Mutation trials on a minibinder against an HhH-GPD domain-containing protein

The target was an HhH-GPD domain-containing protein from Candidatus Nealsonbacteria, possibly a single domain of it.

Target sequence: MAKVVINKEKCKEDAALMRDFSFEHPEAKKGFQDSEKELFYLFIVVGICHQINWNFLVQALKKIREQFPSKFTPEYMQNVSDEEVFGWLADYPKKWRLGKRFKRGELVRDMCGELVQKYEGKVENVLKKSGNRMGNDNGLYSLLKDFQAYGEDPLCKKSAVFIDLIY

Starting binder sequence: SLSKEDRFYLLRYMINADDAAQIIRELEEAPEGDTEERKELLERLANVFENMADIVEEYRAFKAAQ

Co-folded model of the target and the binder:
Amino acid sequence: MAKVVINKEKCKEDAALMRDFSFEHPEAKKGFQDSEKELFYLFIVVGICHQINWNFLVQALKKIREQFPSKFTPEYMQNVSDEEVFGWLADYPKKWRLGKRFKRGELVRDMCGELVQKYEGKVENVLKKSGNRMGNDNGLYSLLKDFQAYGEDPLCKKSAVFIDLIY
Amino acid sequence: SLSKEDRFYLLRYMINADDAAQIIRELEEAPEGDTEERKELLERLANVFENMADIVEEYRAFKAAQ
């Protein structure tokens, strides 16, 4: 069936098509394989990956998770300060301006607060609520929009990255 | 159609392209002159362009290894 193409509607259809890829994939029907520890890590990495080198971000957050596991939890991080988040990322050789303009602390607090308030502090409960579905009313793209980091992202690019990483 | 791996590089590139566009809009709104705000924006823009170049090199290396 040919799709109708218009400027704005074409963009929406392309994003929906990218989101729906995993919905029809056999592995998506089997569900996700990652532990909650890894799901939460990936959720945070993707949520704050804007305006920073991906490899630096991955390594910085791995270091914090390994060295301070009790501080890398939704319960602790829903109240994390901007200064602490900046400190996680300050060790890399390039100077990255990580202040409030980049919204990283705000986004981390929102992601973790929503998890604690609505999902018992577990990313897996977001996935379970979606039923591993992508583009319907309770699909994963729709549920991820309730998190500021993912809902403020045009064309749901961060959502697509996260879904591809976990399915 | 694109594989998941090809999409991973494309989506990261697009995230950085949107970052660059946002920084350029902020530069257009920033006070004229040699301010700390303008210097910060230019440094961020340079870093975003470096990230985009790194993604291209990572993708080329990935494809060469296949």

All structures and effects on binding described here were computed predictions, not measurements.

In trial 1, F8->Y likely made the binder much looser than the starting design. F8, on the binder's first helix, had rested against target W54 and V161. With tyrosine, the binder could not be placed reliably. Tyrosine adds only a hydroxyl, which may have been costly to bury among nonpolar side chains. The starting design remained the current lead.

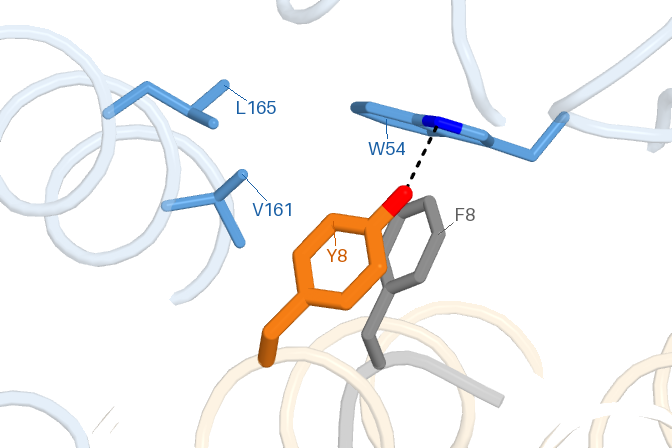
F8->Y near target W54, V161 and L165, with the old side chain in gray, the new one in orange and target residues in blue. Dashes in these pictures mark polar contacts in a single prediction; only those that persist from model to model count as bonds in the text.

Trial 2, N51->K, was predicted to be a large regression from the current lead. N51, on the binder's second helix, had only grazed target I52 and N53, and the lysine variant had no dependable binding position. Such light contacts did little to explain the result, though a long, charged side chain may not have fitted there. The mutation was dropped.

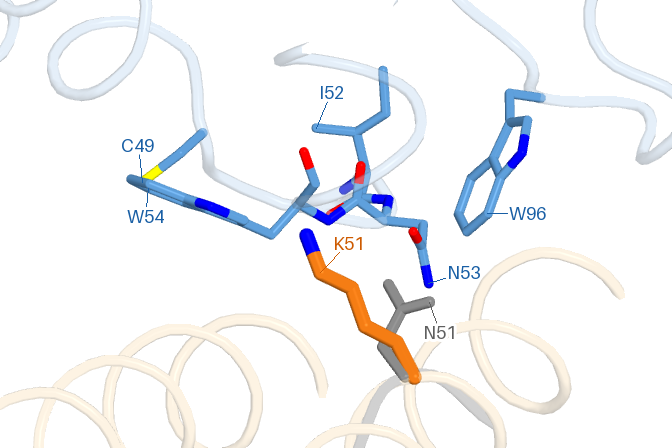
N51->K, with the variant laid onto the earlier design's pose, near target C49, I52, N53, W54 and W96.

Trial 3 changed the same position, N51->S, and the predicted verdict was destabilizing for binding. The light contact with target I52 and N53 again gave way to an uncertain placement. Since both a longer and a shorter side chain fared worse, the site seemed to suit the size and amide group of asparagine. N51 stayed.

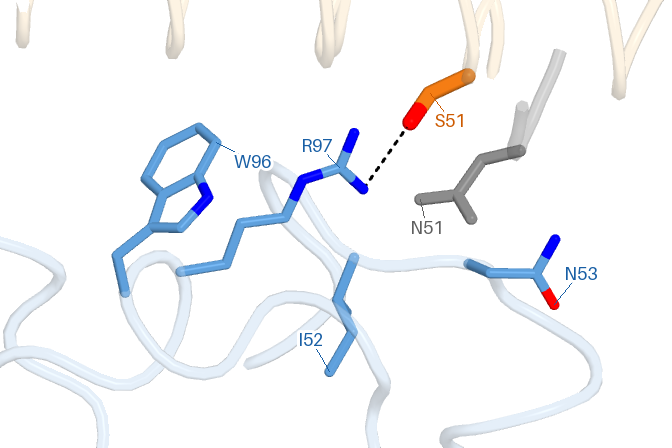
N51->S near target I52, N53, W96 and R97.

In trial 4, introducing N16->Q increased the binder's predicted affinity. N16, on the first helix, had made no lasting contact with the target. Q16 hydrogen-bonded to the backbone of target C49 and I52, and binder N47 gained a hydrogen bond to target Y92. Glutamine carries the same amide one methylene farther out, which probably supplied the reach needed to meet that backbone. This variant became the current lead.

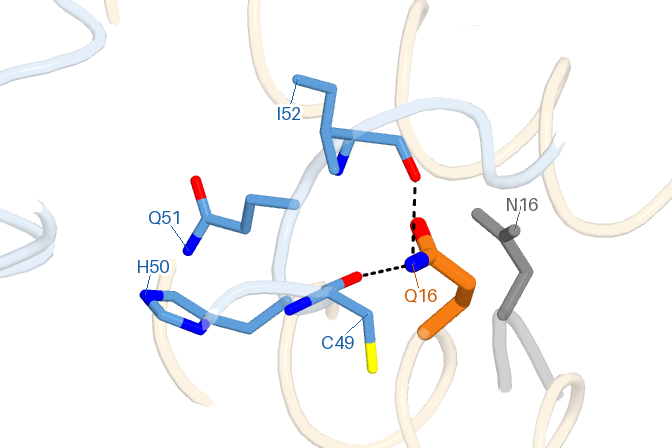
N16->Q near target C49, H50, Q51 and I52.

For trial 5, E58->R + R60->E, the interface was likely better than that of the current lead. Both positions lay on the binder's second helix. E58 had made a hydrogen bond to target N55. R58 kept it, formed salt bridges with target E13 and D14, hydrogen-bonded to the backbone of K10, and lay against K10, D14 and N55. Position 60 had no persistent target contact before or after. The binder also shifted on the target, with its D18 settling against target K157.

A positive side chain beside two target carboxylates offered a plausible explanation, but the mutations came together and this trial could not divide the credit. Both were carried forward in the current lead.

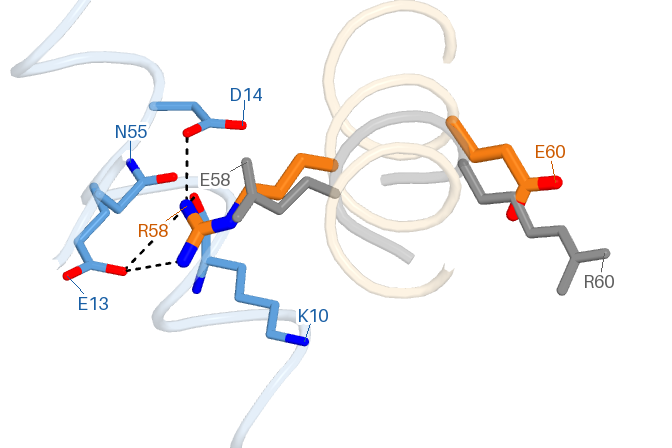
E58->R + R60->E, with target K10, E13, D14 and N55.

In trial 6, S1->G likely left the binder neither tighter nor looser than the current lead. Neither serine nor glycine engaged the target from the loop at the binder's N-terminus, so the small side chain apparently had little to contribute. S1 was retained.

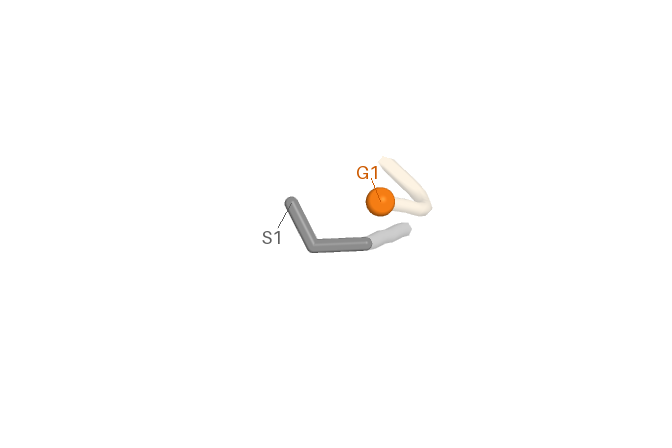
S1->G, with no target residue close enough to be drawn.

Trial 7, R58->Q, was a predicted regression from the current lead. The salt bridges to target E13 and D14 disappeared, as did the contacts with K10, and Q58 only brushed N55. Glutamine can donate hydrogen bonds but is shorter than arginine and uncharged. Because binder E60 was present in both designs, the comparison supported a contribution from the arginine itself. R58 stayed.

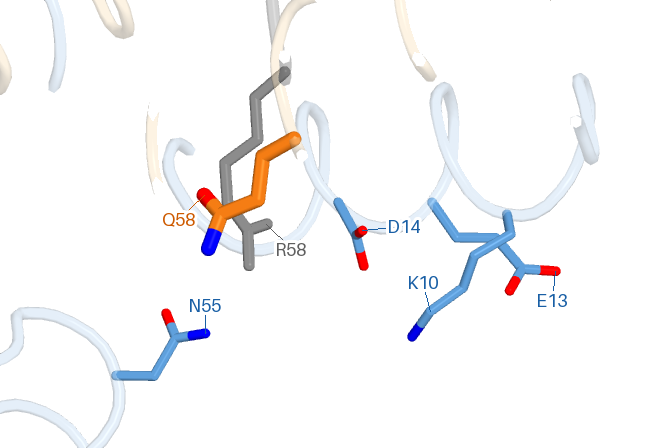
R58->Q near target K10, E13, D14 and N55.

Trial 8 was R58->P, and the predicted verdict was strongly destabilizing for binding. Proline kept none of the arginine's contacts with target K10, E13, D14 and N55, and the binder moved on the target. Like glutamine, it could not pair with the acidic patch. It also lacks the backbone NH that a helix uses for hydrogen bonding, so distortion of the second helix may have added to the loss. It was not kept.

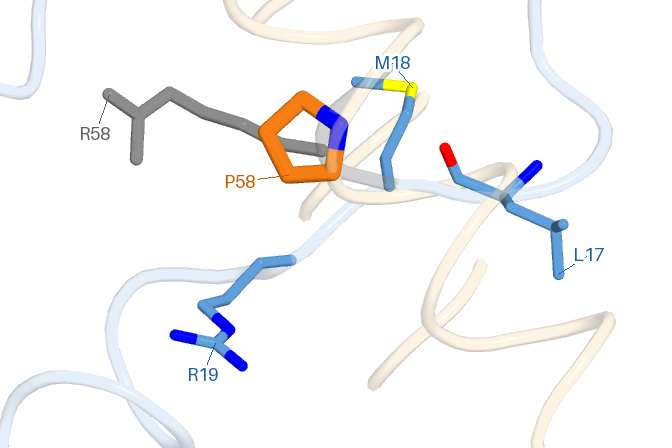
R58->P, with the old binder laid onto the new pose, near target L17, M18 and R19.

In trial 9, introducing N47->W decreased the binder's predicted affinity. N47, midway along the second helix, had hydrogen-bonded to target Y92 and lain against Y92 and K94. W47 did the same, while binder E43 lost its contact with target W96. The bulky ring gained no new partner and may have disturbed its neighbors, but the contacts gave no clear cause. The current lead was unchanged.

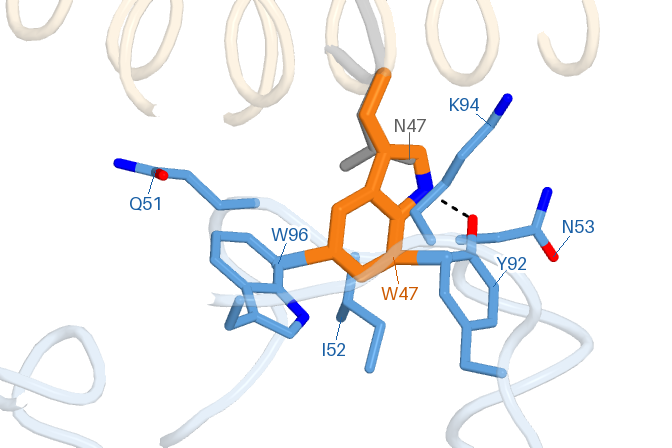
N47->W, with the old binder laid onto the new pose, near target Q51, I52, N53, Y92, K94 and W96.

Trial 10 repeated F8->Y, now with Q16, R58 and E60 present, and the interface was likely worse than that of the current lead. Here F8 had nestled against target F23, W54 and L165. Y8 kept L165 and picked up M18, but lost both aromatic partners. Tyrosine had now fared worse in two backgrounds, which suggested that this hydrophobic patch preferred a ring without a polar tip. F8 stayed.

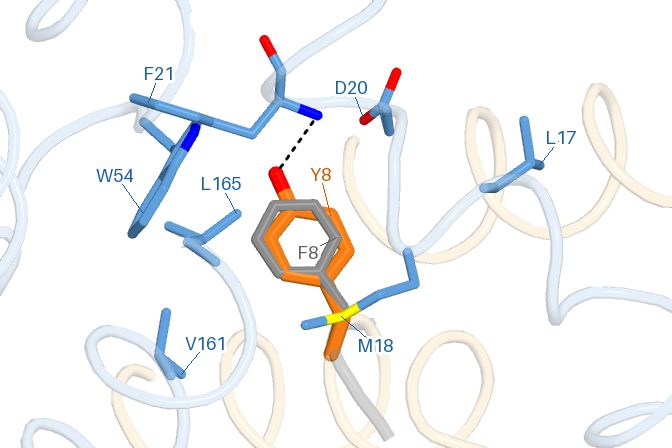
F8->Y, with the old binder laid onto the new pose, near target L17, M18, D20, F21, W54, V161 and L165.

In trial 11, N47->S + F62->L likely made the binder looser than the current lead. S47 lost the hydrogen bond to target Y92 and the contact with K94, only skimming Y92. Near the end of the second helix, F62 had leaned on target M18, whereas L62 found no regular partner. Binder E43 again lost target W96. Both replacements were smaller and may have fallen short of the target surface, but neither could be blamed alone. Both were dropped.

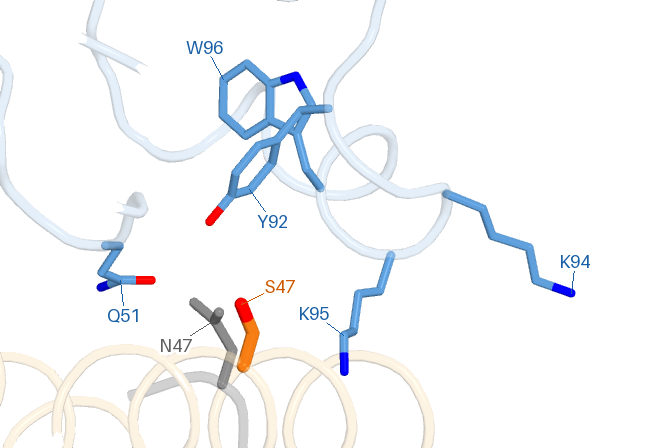
N47->S near target Q51, Y92, K94, K95 and W96.

Trial 12, L11->F + D54->S, was predicted to be a large regression from the current lead. L11, on the first helix, had fitted against target K157, A160 and V161, and F11 kept only the first two. D54, on the second helix, had formed a salt bridge with target K10 and a hydrogen bond to N53, while S54 made only faint contact with N53. Binder Q16 also lost its bond to the backbone of target I52. A poorly fitting ring, the missing negative charge or both could have been responsible. Neither mutation was kept.

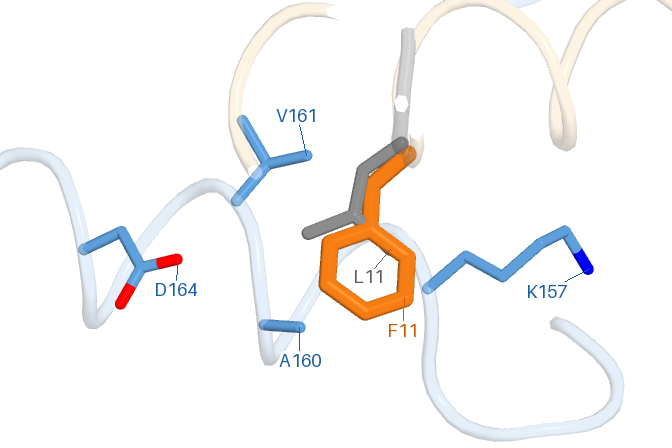
L11->F near target K157, A160, V161 and D164.

Trial 13 was E5->V, and the predicted verdict was about neutral for binding. E5, near the start of the first helix, had lain against target F23, and V5 just reached M18. The position seemed peripheral, accepting either a charged or a small nonpolar side chain. Binder E43 lost target W96 here too, so that loss alone was unlikely to explain trials 9 and 11. E5 was retained.

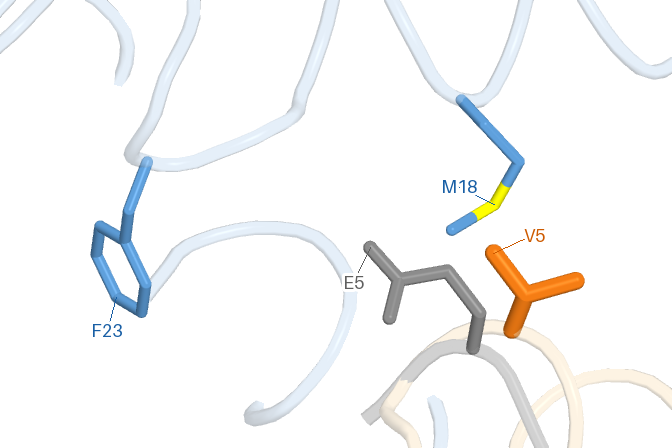
E5->V near target M18 and F23.

In trial 14, introducing E37->N increased the binder's predicted affinity. E37, early in the second helix, had formed a salt bridge with target R101 in the starting design but had no stable target contact in the current lead. N37 hydrogen-bonded to R101. The shorter, neutral amide may have been better placed for that arginine as the binder now sat, even though glutamate was the better match by charge. This variant became the current lead.

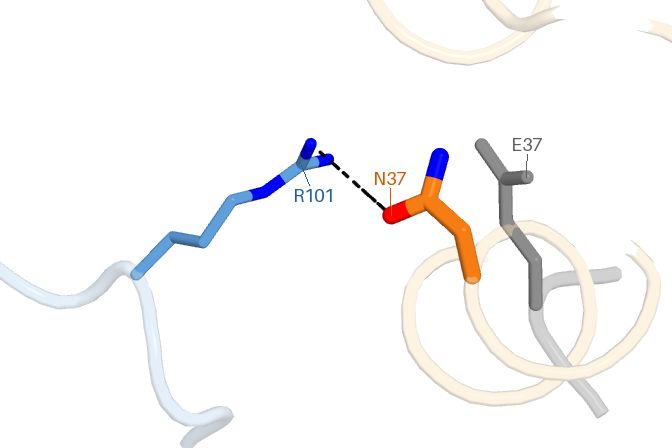
E37->N near target R101.

For trial 15, E28->K, the interface was likely worse than that of the current lead. Neither side chain at this first-helix position made a sustained contact with the target. Elsewhere, target R97 lost both its contact with binder N47 and its salt bridge with binder E50. The charge reversal may have acted at a distance on a target surface rich in lysine and arginine, but direct contacts did not account for it. E28 stayed.

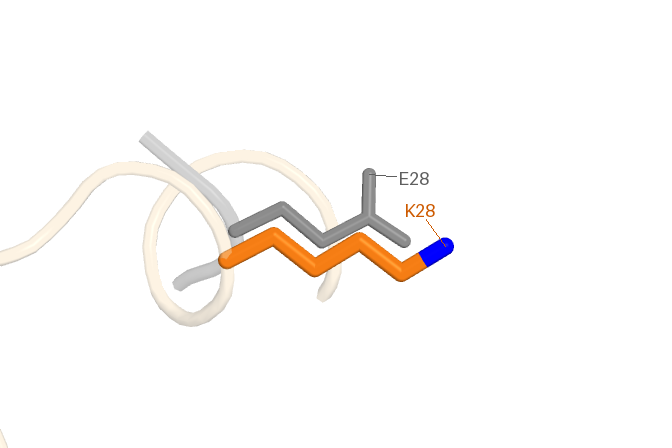
E28->K, with no target residue close enough to be drawn.

In trial 16, L42->K + R44->Q likely made the binder looser than the current lead. Both positions lay on the second helix, and position 42 did not engage the target in either form. R44 had hydrogen-bonded to target Q51 while sitting close to the like charge of R101. Q44 instead hydrogen-bonded to R101 and rested on F102.

Binder E26 gained contact with target R101, but binder E5 came near the like-charged target E24. Binder N37 lost its bond to target R101, E43 its contact with W96, and N47 its bond to the backbone of Q51. Relieving one repulsion apparently did not make up for these changes, though the lysine could also have contributed. Both mutations were dropped.

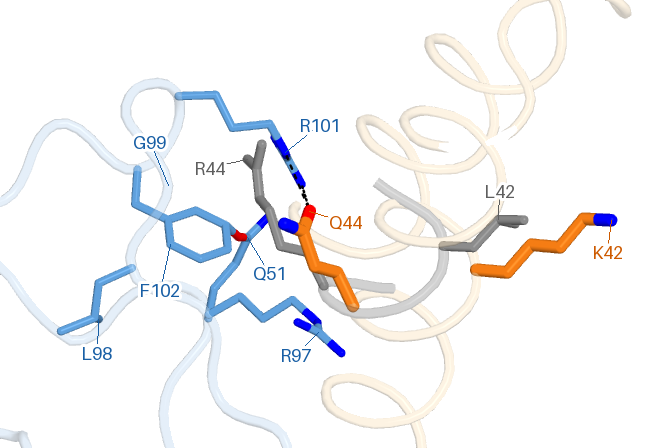
L42->K + R44->Q, with target Q51, R97, L98, G99, R101 and F102.

Trial 17, D54->V, was predicted to be a large regression from the current lead. Valine gave up the salt bridge with target K10 and the hydrogen bond to N53, which it now only grazed. The binder shifted, and its K4 gained contact with target D164, including a hydrogen bond to the backbone. Along the second helix, however, binder N47 lost its bond to the backbone of target Q51, E50 its salt bridge with R97, and E57 its salt bridge with K10. The aspartate thus appeared to help hold this helix in place. Its loss could also have contributed in trial 12, where serine lacked the same charge. D54 stayed.

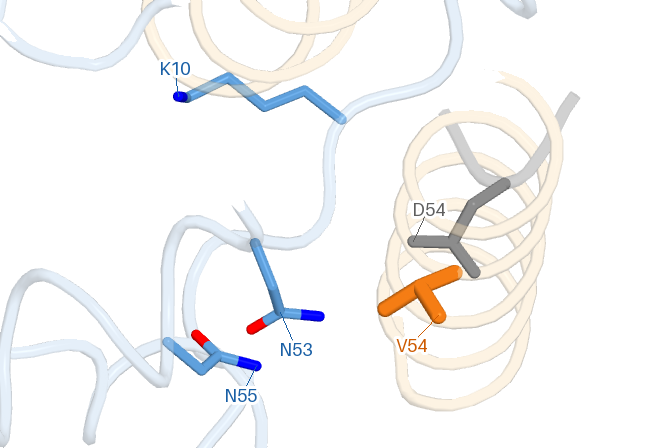
D54->V near target K10, N53 and N55.

The best design overall was the one from trial 14, carrying N16->Q + E37->N + E58->R + R60->E. It was predicted to bind far better than the starting design, and its interface was modelled with confidence.

Final binder sequence: SLSKEDRFYLLRYMIQADDAAQIIRELEEAPEGDTENRKELLERLANVFENMADIVERYEAFKAAQ

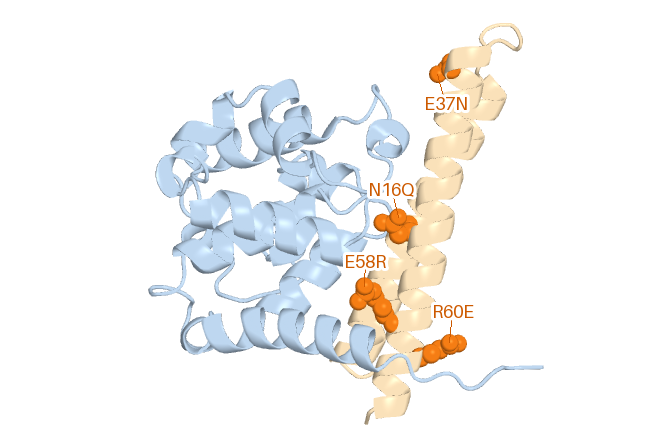
The whole final complex, with the target in pale blue, the binder in pale orange and side chains that differ from the start as orange spheres.

On the binder's first helix, the predictions favored phenylalanine at position 8, against target M18, W54 and L165, and a glutamine at 16 long enough to reach the backbone of target C49 and I52. Binder L11 and I15 supplied further nonpolar contact around target K157, although L11 was changed only in a pair and I15 was never varied.

On the second helix, the predictions favored closely matched polar side chains. These were arginine at 58 for target E13 and D14, aspartate at 54 for target K10 and N53, and asparagines at 37 for target R101, at 47 for Y92 and the Q51 backbone, and at 51 beside N53. Binder positions 1 and 5 tolerated the substitutions tried. The changes to avoid, by these predictions, were a hydroxyl on the ring at 8, tryptophan at 47, lysine or serine at 51, loss of the charge at 54 or 58, proline at 58, and a positive charge at 28, even though that position lay outside the direct contacts.